Changing a minibinder against a STAS/SEC14 domain protein

The target is a STAS/SEC14 domain-containing protein from Flammeovirgaceae.

Target sequence: MELSDLKKFVDYKIESNCSLLYYRWKEESVEMNEDDYKLSITFLLNLIKEHKLRNVISNQLDKKFTIGLSIQDWMANLFKAVSGIGVEKIAFIESTELMIQLSLQQSVEESMKFQDKTSVLFFKTEKDAYKWILDKKE

Starting binder, the first parent: SKERERLVKIAVRILNYEQGLTDEEKERYYRIFENMSDDAYEAIKEAYETNDEERFMELLKEVIESN

Computed backbone of the complex, before any changes:
């Protein structure tokens, strides 16, 4: 996958003032195969490492694909890696498509059974996600 | 069979979201879907992989009604 293909599938930005990676799946992400998905996520993970980011917002509103049944173990290892590099909070902005959203929730629940270092919450809106990310309370 | 188990869990989760299920109902549906035919499983898997919610739900109803 070329870097230009990555930008076809996902928009992202870094907000250094709140140690945040924000990314949003584009509708064109439905065209990704499994390897494209893994490469896209790996690229985003490398941004987190490079910039030592503690917070993530993952926007699912325009996402048109379900999490593949075959990649759940890879997803669990991804969440371990994210916690290991110091990510403190991940906010998911929910898909409006039920099967996509529940697929993600199940993957997250399975991945989080064995670690509690990173907090993960689901929000219906960007406003609420940012409110939680910016909340400095313990 | 991990994939099949994951698909069954997704199926029960969606039904619970739509209807609100008791623990007894969840257990009944888990048993039904765990024992569904390979043909039913493959059709439901295809609907899931193509993000066809209407077909997915239709197939789940058919399996439930046949048990």
């Amino acid at each position: 996958m070329e870097l230009s293909d990555l930008k076809k599938f996902v928009d992202y930005k870094i907000e250094s003032n709140c140690s945040l990676l924000y990314y949003r799946w584009k509708e064109e992400s439905v065209e990704m195969n499994e390897d494209d998905y893994k490469l896209s996520i790996t690229f985003l993970l490398n941004l987190i490492k490079e910039h030592k980011l503690r917070n993530v917002i993952s926007n699912q509103l325009d996402k048109k694909f379900t999490i593949g049944l075959s990649i759940q173990d890879w997803m669990a290892n991804l969440f371990k890696a994210v916690s290991g590099i110091g990510v403190e909070k991940i906010a998911f902005i929910e898909s409006t498509e039920l099967m996509i959203q529940l697929s993600l929730q199940q993957s997250v629940e399975e991945s989080m059974k064995f670690q509690d270092k990173t907090s993960v919450l689901f929000f219906k809106t960007e406003k609420d996600a940012y409110k939680w990310i910016l909340d400095k309370k313990e | 069979s991990k994939e099949r188990e994951r698909l069954v869990k997704i199926a029960v989760r969606i039904l619970n979201y739509e209807q609100g299920l008791t623990d007894e109902e969840k257990e009944r549906y888990y048993r039904i879907f765990e024992n569904m035919s390979d043909d039913a499983y493959e059709a439901i898997k295809e609907a899931y992989e193509t993000n066809d919610e209407e077909r997915f739900m239709e197939l789940l109803k058919e399996v439930i009604e046949s048990n």

All structures and binding outcomes here are computed predictions, not measurements.

1. Problem: In binder helix 1, K9 lies near target K113 and I10 touches target Q106. In helix 3, Y48 hydrogen-bonds to target T66, I67 and S103 and rests against L69 and M99. Is K9→R + I10→N + Y48→L predicted to hurt binding? Solution: Yes, severely. R9 pairs with target E110 and N10 bonds to target S103, but L48 keeps only target L69 and M99. Losing the tyrosine's network probably outweighs the gains.

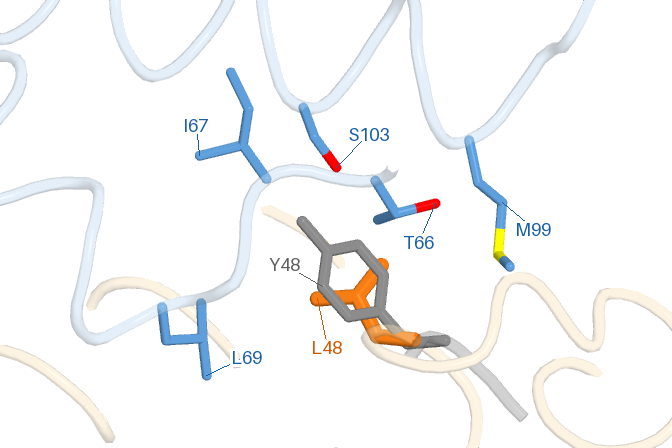
Y48→L, with the old side chain gray, the new one orange, and target T66, I67, L69, M99 and S103 blue. In every panel, a dashed line is a polar contact in that particular model; some don't hold up in repeat predictions, and the text doesn't count them.

2. Problem: Binder Y17 (helix 1) touches target L98 and L102, while binder E49 (helix 3) and E53 (helix 4) only graze the surface. How would you categorise Y17→K + E49→R + E53→L? Solution: Affinity-enhancing, by prediction, and this becomes the parent. K17 keeps the tyrosine's partners, R49 stays peripheral, and L53 settles against target L98 and M99. Leucine plausibly suits that greasy patch better than glutamate.

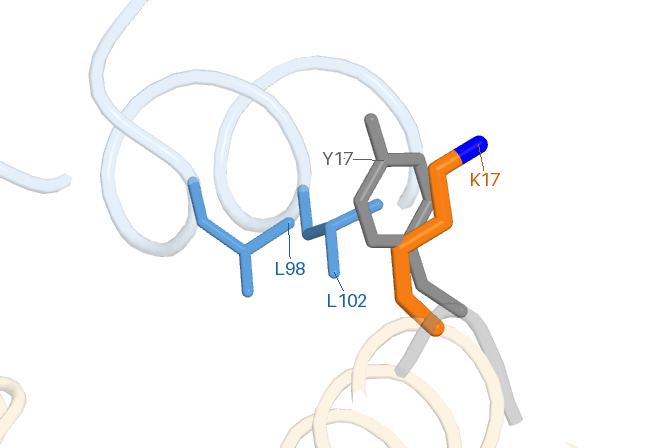
Y17→K beside target L98 and L102.

3. Problem: Early in helix 1, binder K2 pairs with target D73, and binder E3 touches target L69 and S70. After K2→Y + E3→V + Y48→G, which also replaces the ring against target T66, is binding more or less avid? Solution: Far less avid, the prediction suggests. No reliable bound arrangement emerges, so blaming the missing ring is only an inference.

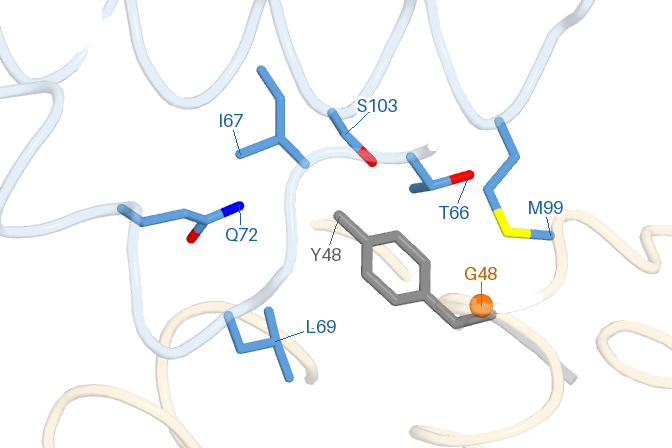
Y48→G beside target T66, I67, L69, M99 and S103.

4. Problem: Binder V8, in helix 1, has no lasting target contact. Does V8→A compromise recognition? Solution: No, predicted recognition is about the same, and the parent stays. Nearby contacts shift, but alanine also stays off the target, probably explaining the tolerance.

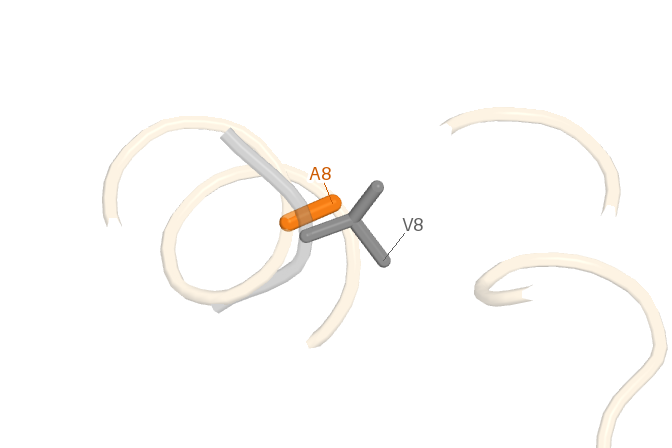
V8→A, with no target residue close enough to draw.

5. Problem: Binder K9 and R13 touch target Q106, R13 pairs with target E109, and binder K17 lies against target L98 and L102. How does K9→A + R13→T + K17→R compare with the parent? Solution: Its predicted affinity falls far short. T13 touches target L102 but loses the salt bridge, while A9 and R17 make only glancing contact. Helix 1 appears to loosen its hold.

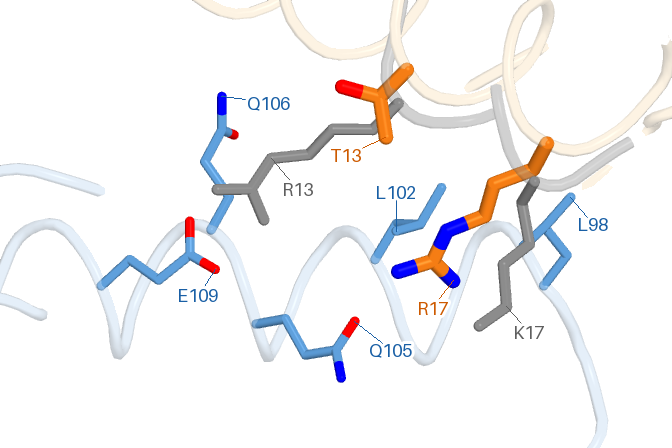
R13→T + K17→R beside target L98, L102, Q106 and E109.

6. Problem: Binder R6 (helix 1) pairs with target D73 and E110, binder Y48 bonds to target I67 and S103, and binder loop residue D52 grazes target M99. Does R6→W + Y48→F + D52→W help or harm? Solution: Neither, really, in predicted binding, so the parent stays. W6 trades salt bridges for broader packing and a hydrogen bond to target Q72. F48 loses the hydroxyl's bonds but keeps most packing, and W52 remains peripheral. Gains may offset losses.

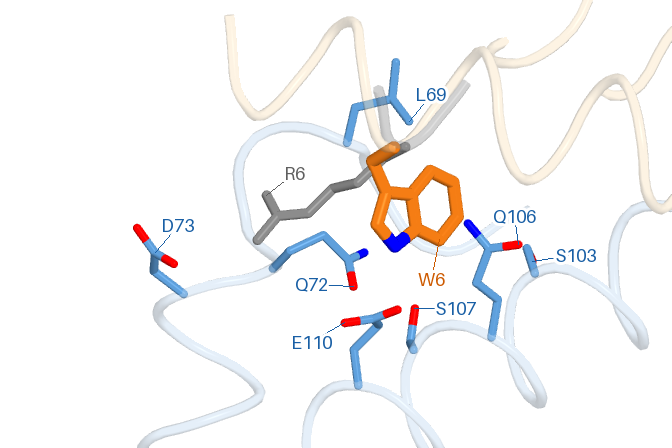
R6→W beside target L69, Q72, D73, Q106 and E110.

7. Problem: Along binder helix 1, I10 touches target Q106, I14 target M99 and L102, and K17 target L98 and L102. Is I10→Q + I14→M + K17→I expected to hurt binding? Solution: Yes, it suffers. Q10 bonds to target L102's backbone, M14 adds target L98, and I17 keeps the same partners. Losses elsewhere, including binder Y48's backbone bond to target T66, may be responsible.

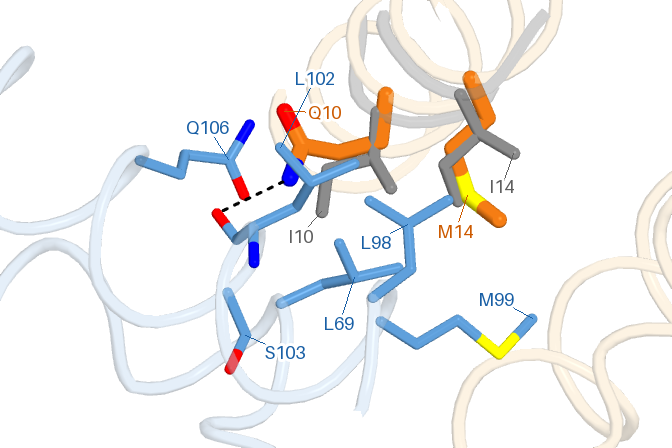
I10→Q + I14→M beside target L98, M99, L102 and Q106.

8. Problem: Binder K9 and I10 touch target Q106, and binder Y48 spans target T66 and S103. How would you categorise K9→E + I10→Y + Y48→T? Solution: Affinity-reducing, as modelled. Y10 packs broadly and bonds to target M99's backbone, but T48 retains only target M99, and E9 approaches negatively charged target E110. Repulsion and the lost ring at 48 are both plausible costs.

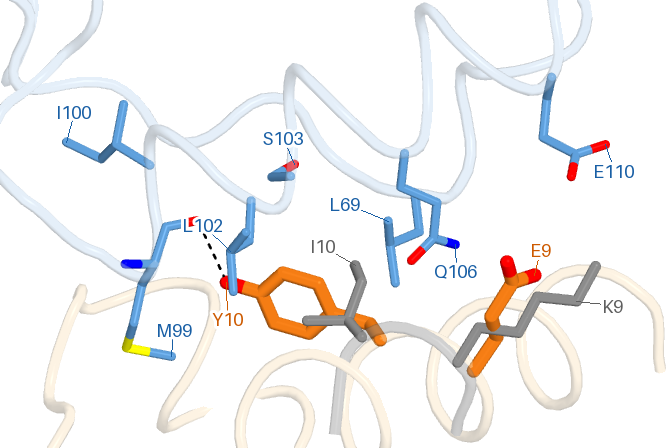
I10→Y + K9→E beside target M99, L102, Q106 and E110.

9. Problem: Binder K2 pairs with target D73, while binder Y48 and F56 (helix 4) both touch target M99. After K2→R + Y48→M + F56→A, is binding more or less avid? Solution: Much less avid, by prediction. R2 and A56 keep those partners, but M48 merely brushes target T66 and M99. Flexible methionine seems a poor substitute for the ring, though shrinking F56 may also matter.

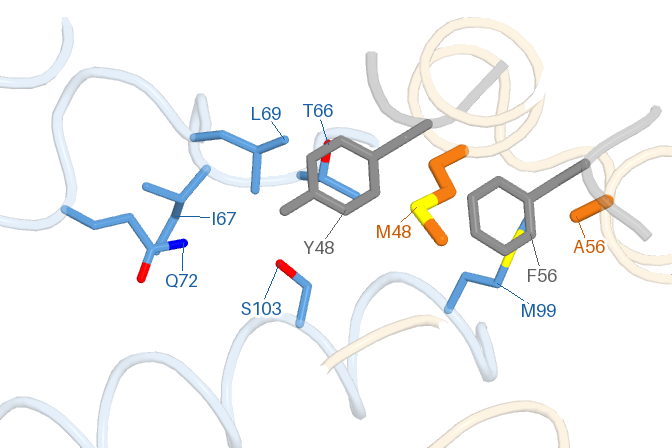
Y48→M + F56→A beside target T66, L69, M99 and S103.

10. Problem: Binder A47, in helix 3, grazes target M99. Does A47→I compromise recognition? Solution: Yes, predicted recognition is compromised. Isoleucine gains nothing, and its neighbour Y48 loses its backbone bond to target T66 and its packing against target I67 and S103. The extra bulk probably unseats the tyrosine.

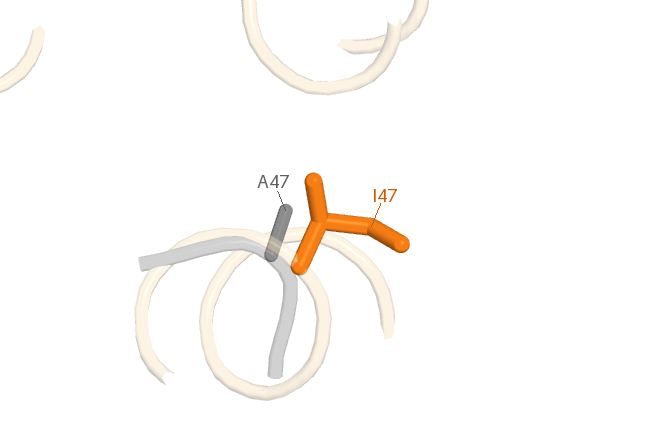
A47→I, with no target residue close enough to draw.

11. Problem: Binder Y48, L53 and F56 all meet target M99. How does Y48→E + L53→I + F56→Y compare with the parent? Solution: It falls far short in predicted affinity. The binder cannot be placed with confidence, leaving no contacts to interpret. A charge among hydrophobic target L69 and M99 is one possible cause.

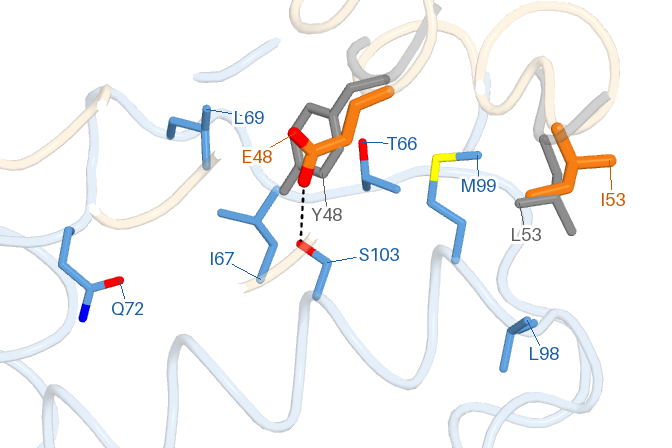
Y48→E + L53→I beside target T66, L69, L98 and M99.

12. Problem: In binder helix 1, I10 touches target Q106, I14 target M99 and L102, and E18 target L98. Does I10→V + I14→F + E18→A help or harm? Solution: It greatly harms predicted binding. V10 and F14 keep their packing partners, but A18 loses contact and binder R6 loses target E110. Bulky phenylalanine may shift the helix, though no change is isolated.

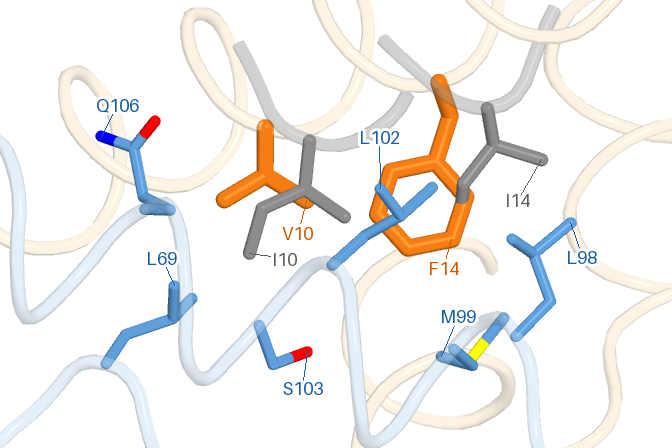
I14→F + I10→V beside target M99, L102 and Q106.

13. Problem: Binder K26, in helix 2, makes no stable target contact. Does K26→E hurt binding? Solution: No, it is predicted to be essentially neutral, and the parent stays. Glutamate also remains outside the interface, where the charge reversal presumably matters little.

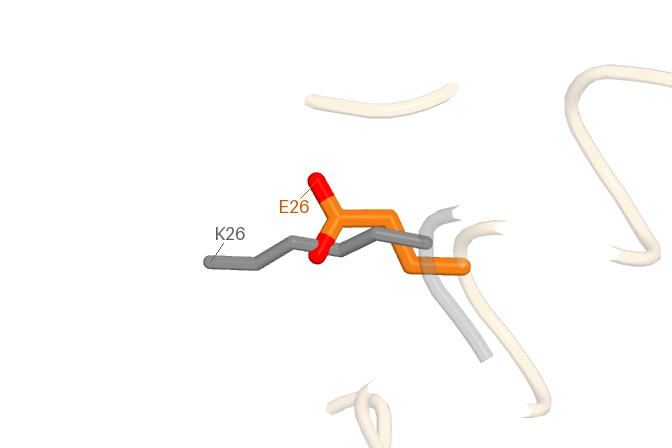
K26→E, with no target residue close enough to draw.

14. Problem: Binder R6 pairs with target D73 and E110, its neighbour L7 touches target L69, and binder R13 pairs with target E109. How would you categorise R6→H + L7→W + R13→Y? Solution: Strongly affinity-reducing, by prediction. No trustworthy complex emerges. Removing both arginines may sacrifice attraction to the target's acids, and tryptophan may crowd target L69.

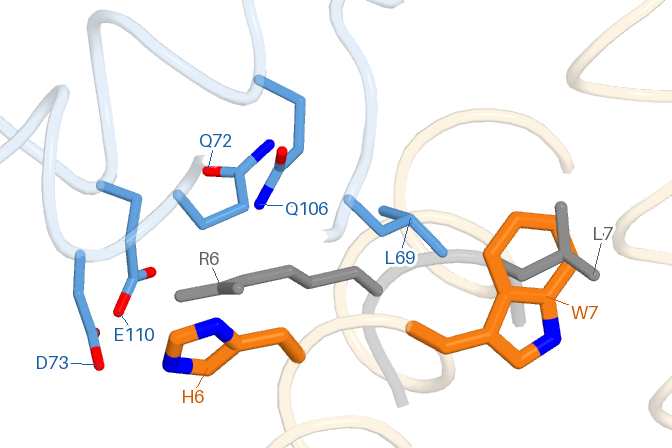
R6→H + L7→W beside target L69, D73 and E110.

15. Problem: Binder R13 pairs with target E109, binder K17 touches target L98 and L102, and binder A47 skims target M99. After R13→I + K17→D + A47→G, is binding more or less avid? Solution: Far less avid, as computed. I13 touches target L102, while D17 and G47 scarcely reach the surface. As in variant 5, losing the salt bridge and the packing at position 17 probably contributes.

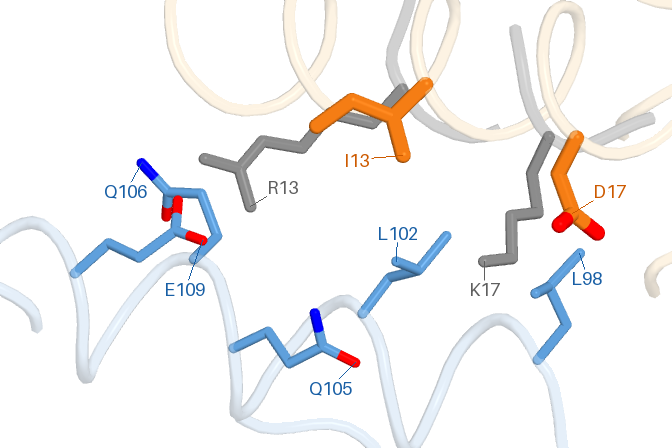
R13→I + K17→D beside target L98, L102, Q106 and E109.

16. Problem: Binder I10 contacts only target Q106. Does I10→Y compromise recognition? Solution: No, predicted recognition improves, and this becomes the parent. Y10 keeps target Q106, adds M99, L102 and S103, and hydrogen-bonds to M99's backbone. It apparently fills space that isoleucine leaves open. This implicates K9→E, Y48→T or both in variant 8's decline.

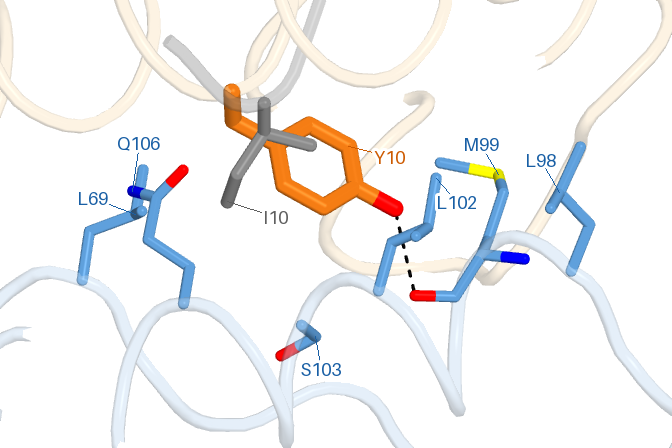
I10→Y beside target M99, L102, S103 and Q106.

17. Problem: Binder I14 now touches target L98 and L102, and binder K45 (helix 3) grazes target L69. Binder loop residue N51 bonds to target E97 and touches I100. How does I14→V + K45→L + N51→F compare with the parent? Solution: It outperforms the parent in predicted affinity and is kept. F51 gives up the hydrogen bond but lies against target K64, F65 and I100. V14 retains only target L102, and L45 stays peripheral. The new aromatic packing is the likeliest reason, though it is not tested alone.

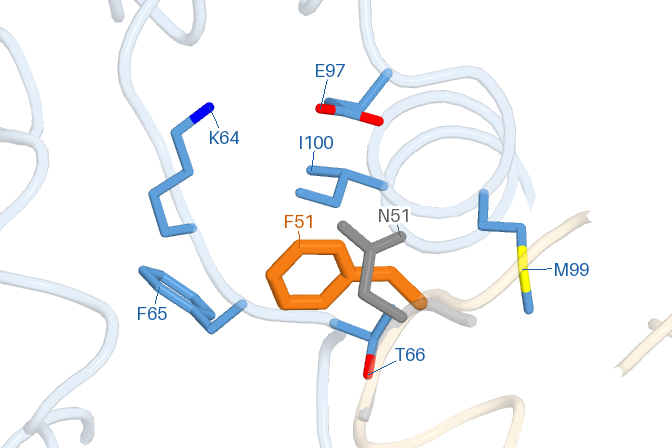
N51→F beside target K64, F65, E97 and I100.

Variant 17 is the best overall and is predicted to bind far better than the start. It carries I10→Y + I14→V + Y17→K + K45→L + E49→R + N51→F + E53→L.

Final sequence: SKERERLVKYAVRVLNKEQGLTDEEKERYYRIFENMSDDAYEAILEAYRTFDLERFMELLKEVIESN

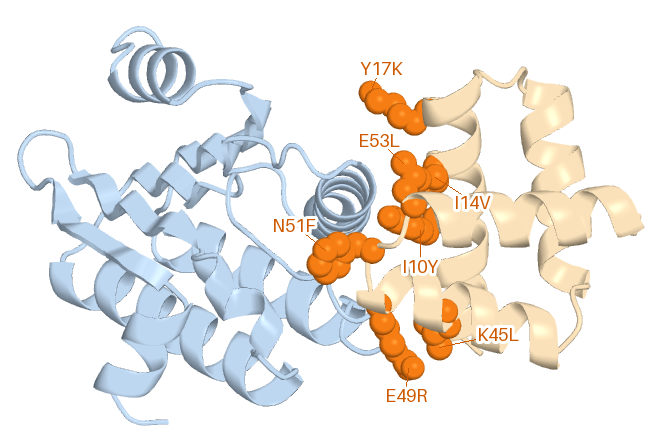
The final complex, with the target pale blue, the binder pale orange, and side chains that differ from the start as orange spheres.

The predictions favor an aromatic ring at binder position 48, bridging the target's T66–L69 loop and the helix bearing S103. Tyrosine supplies hydrogen bonds there, though phenylalanine is tolerated in one combination. They also favor tyrosine at binder position 10, the only gain traced to a single change. Less certainly, they favor binder F51 against target F65 and I100, and binder L53 against target L98 and M99.

Along binder helix 1, the favored design keeps R6 facing target D73, R13 facing target E109, and K17 lying across target L98 and L102, although tryptophan can be accommodated at 6. The predictions argue against extra bulk at binder position 47 and, judging from combined changes, against non-aromatic residues at 48 or giving up the arginine at 13.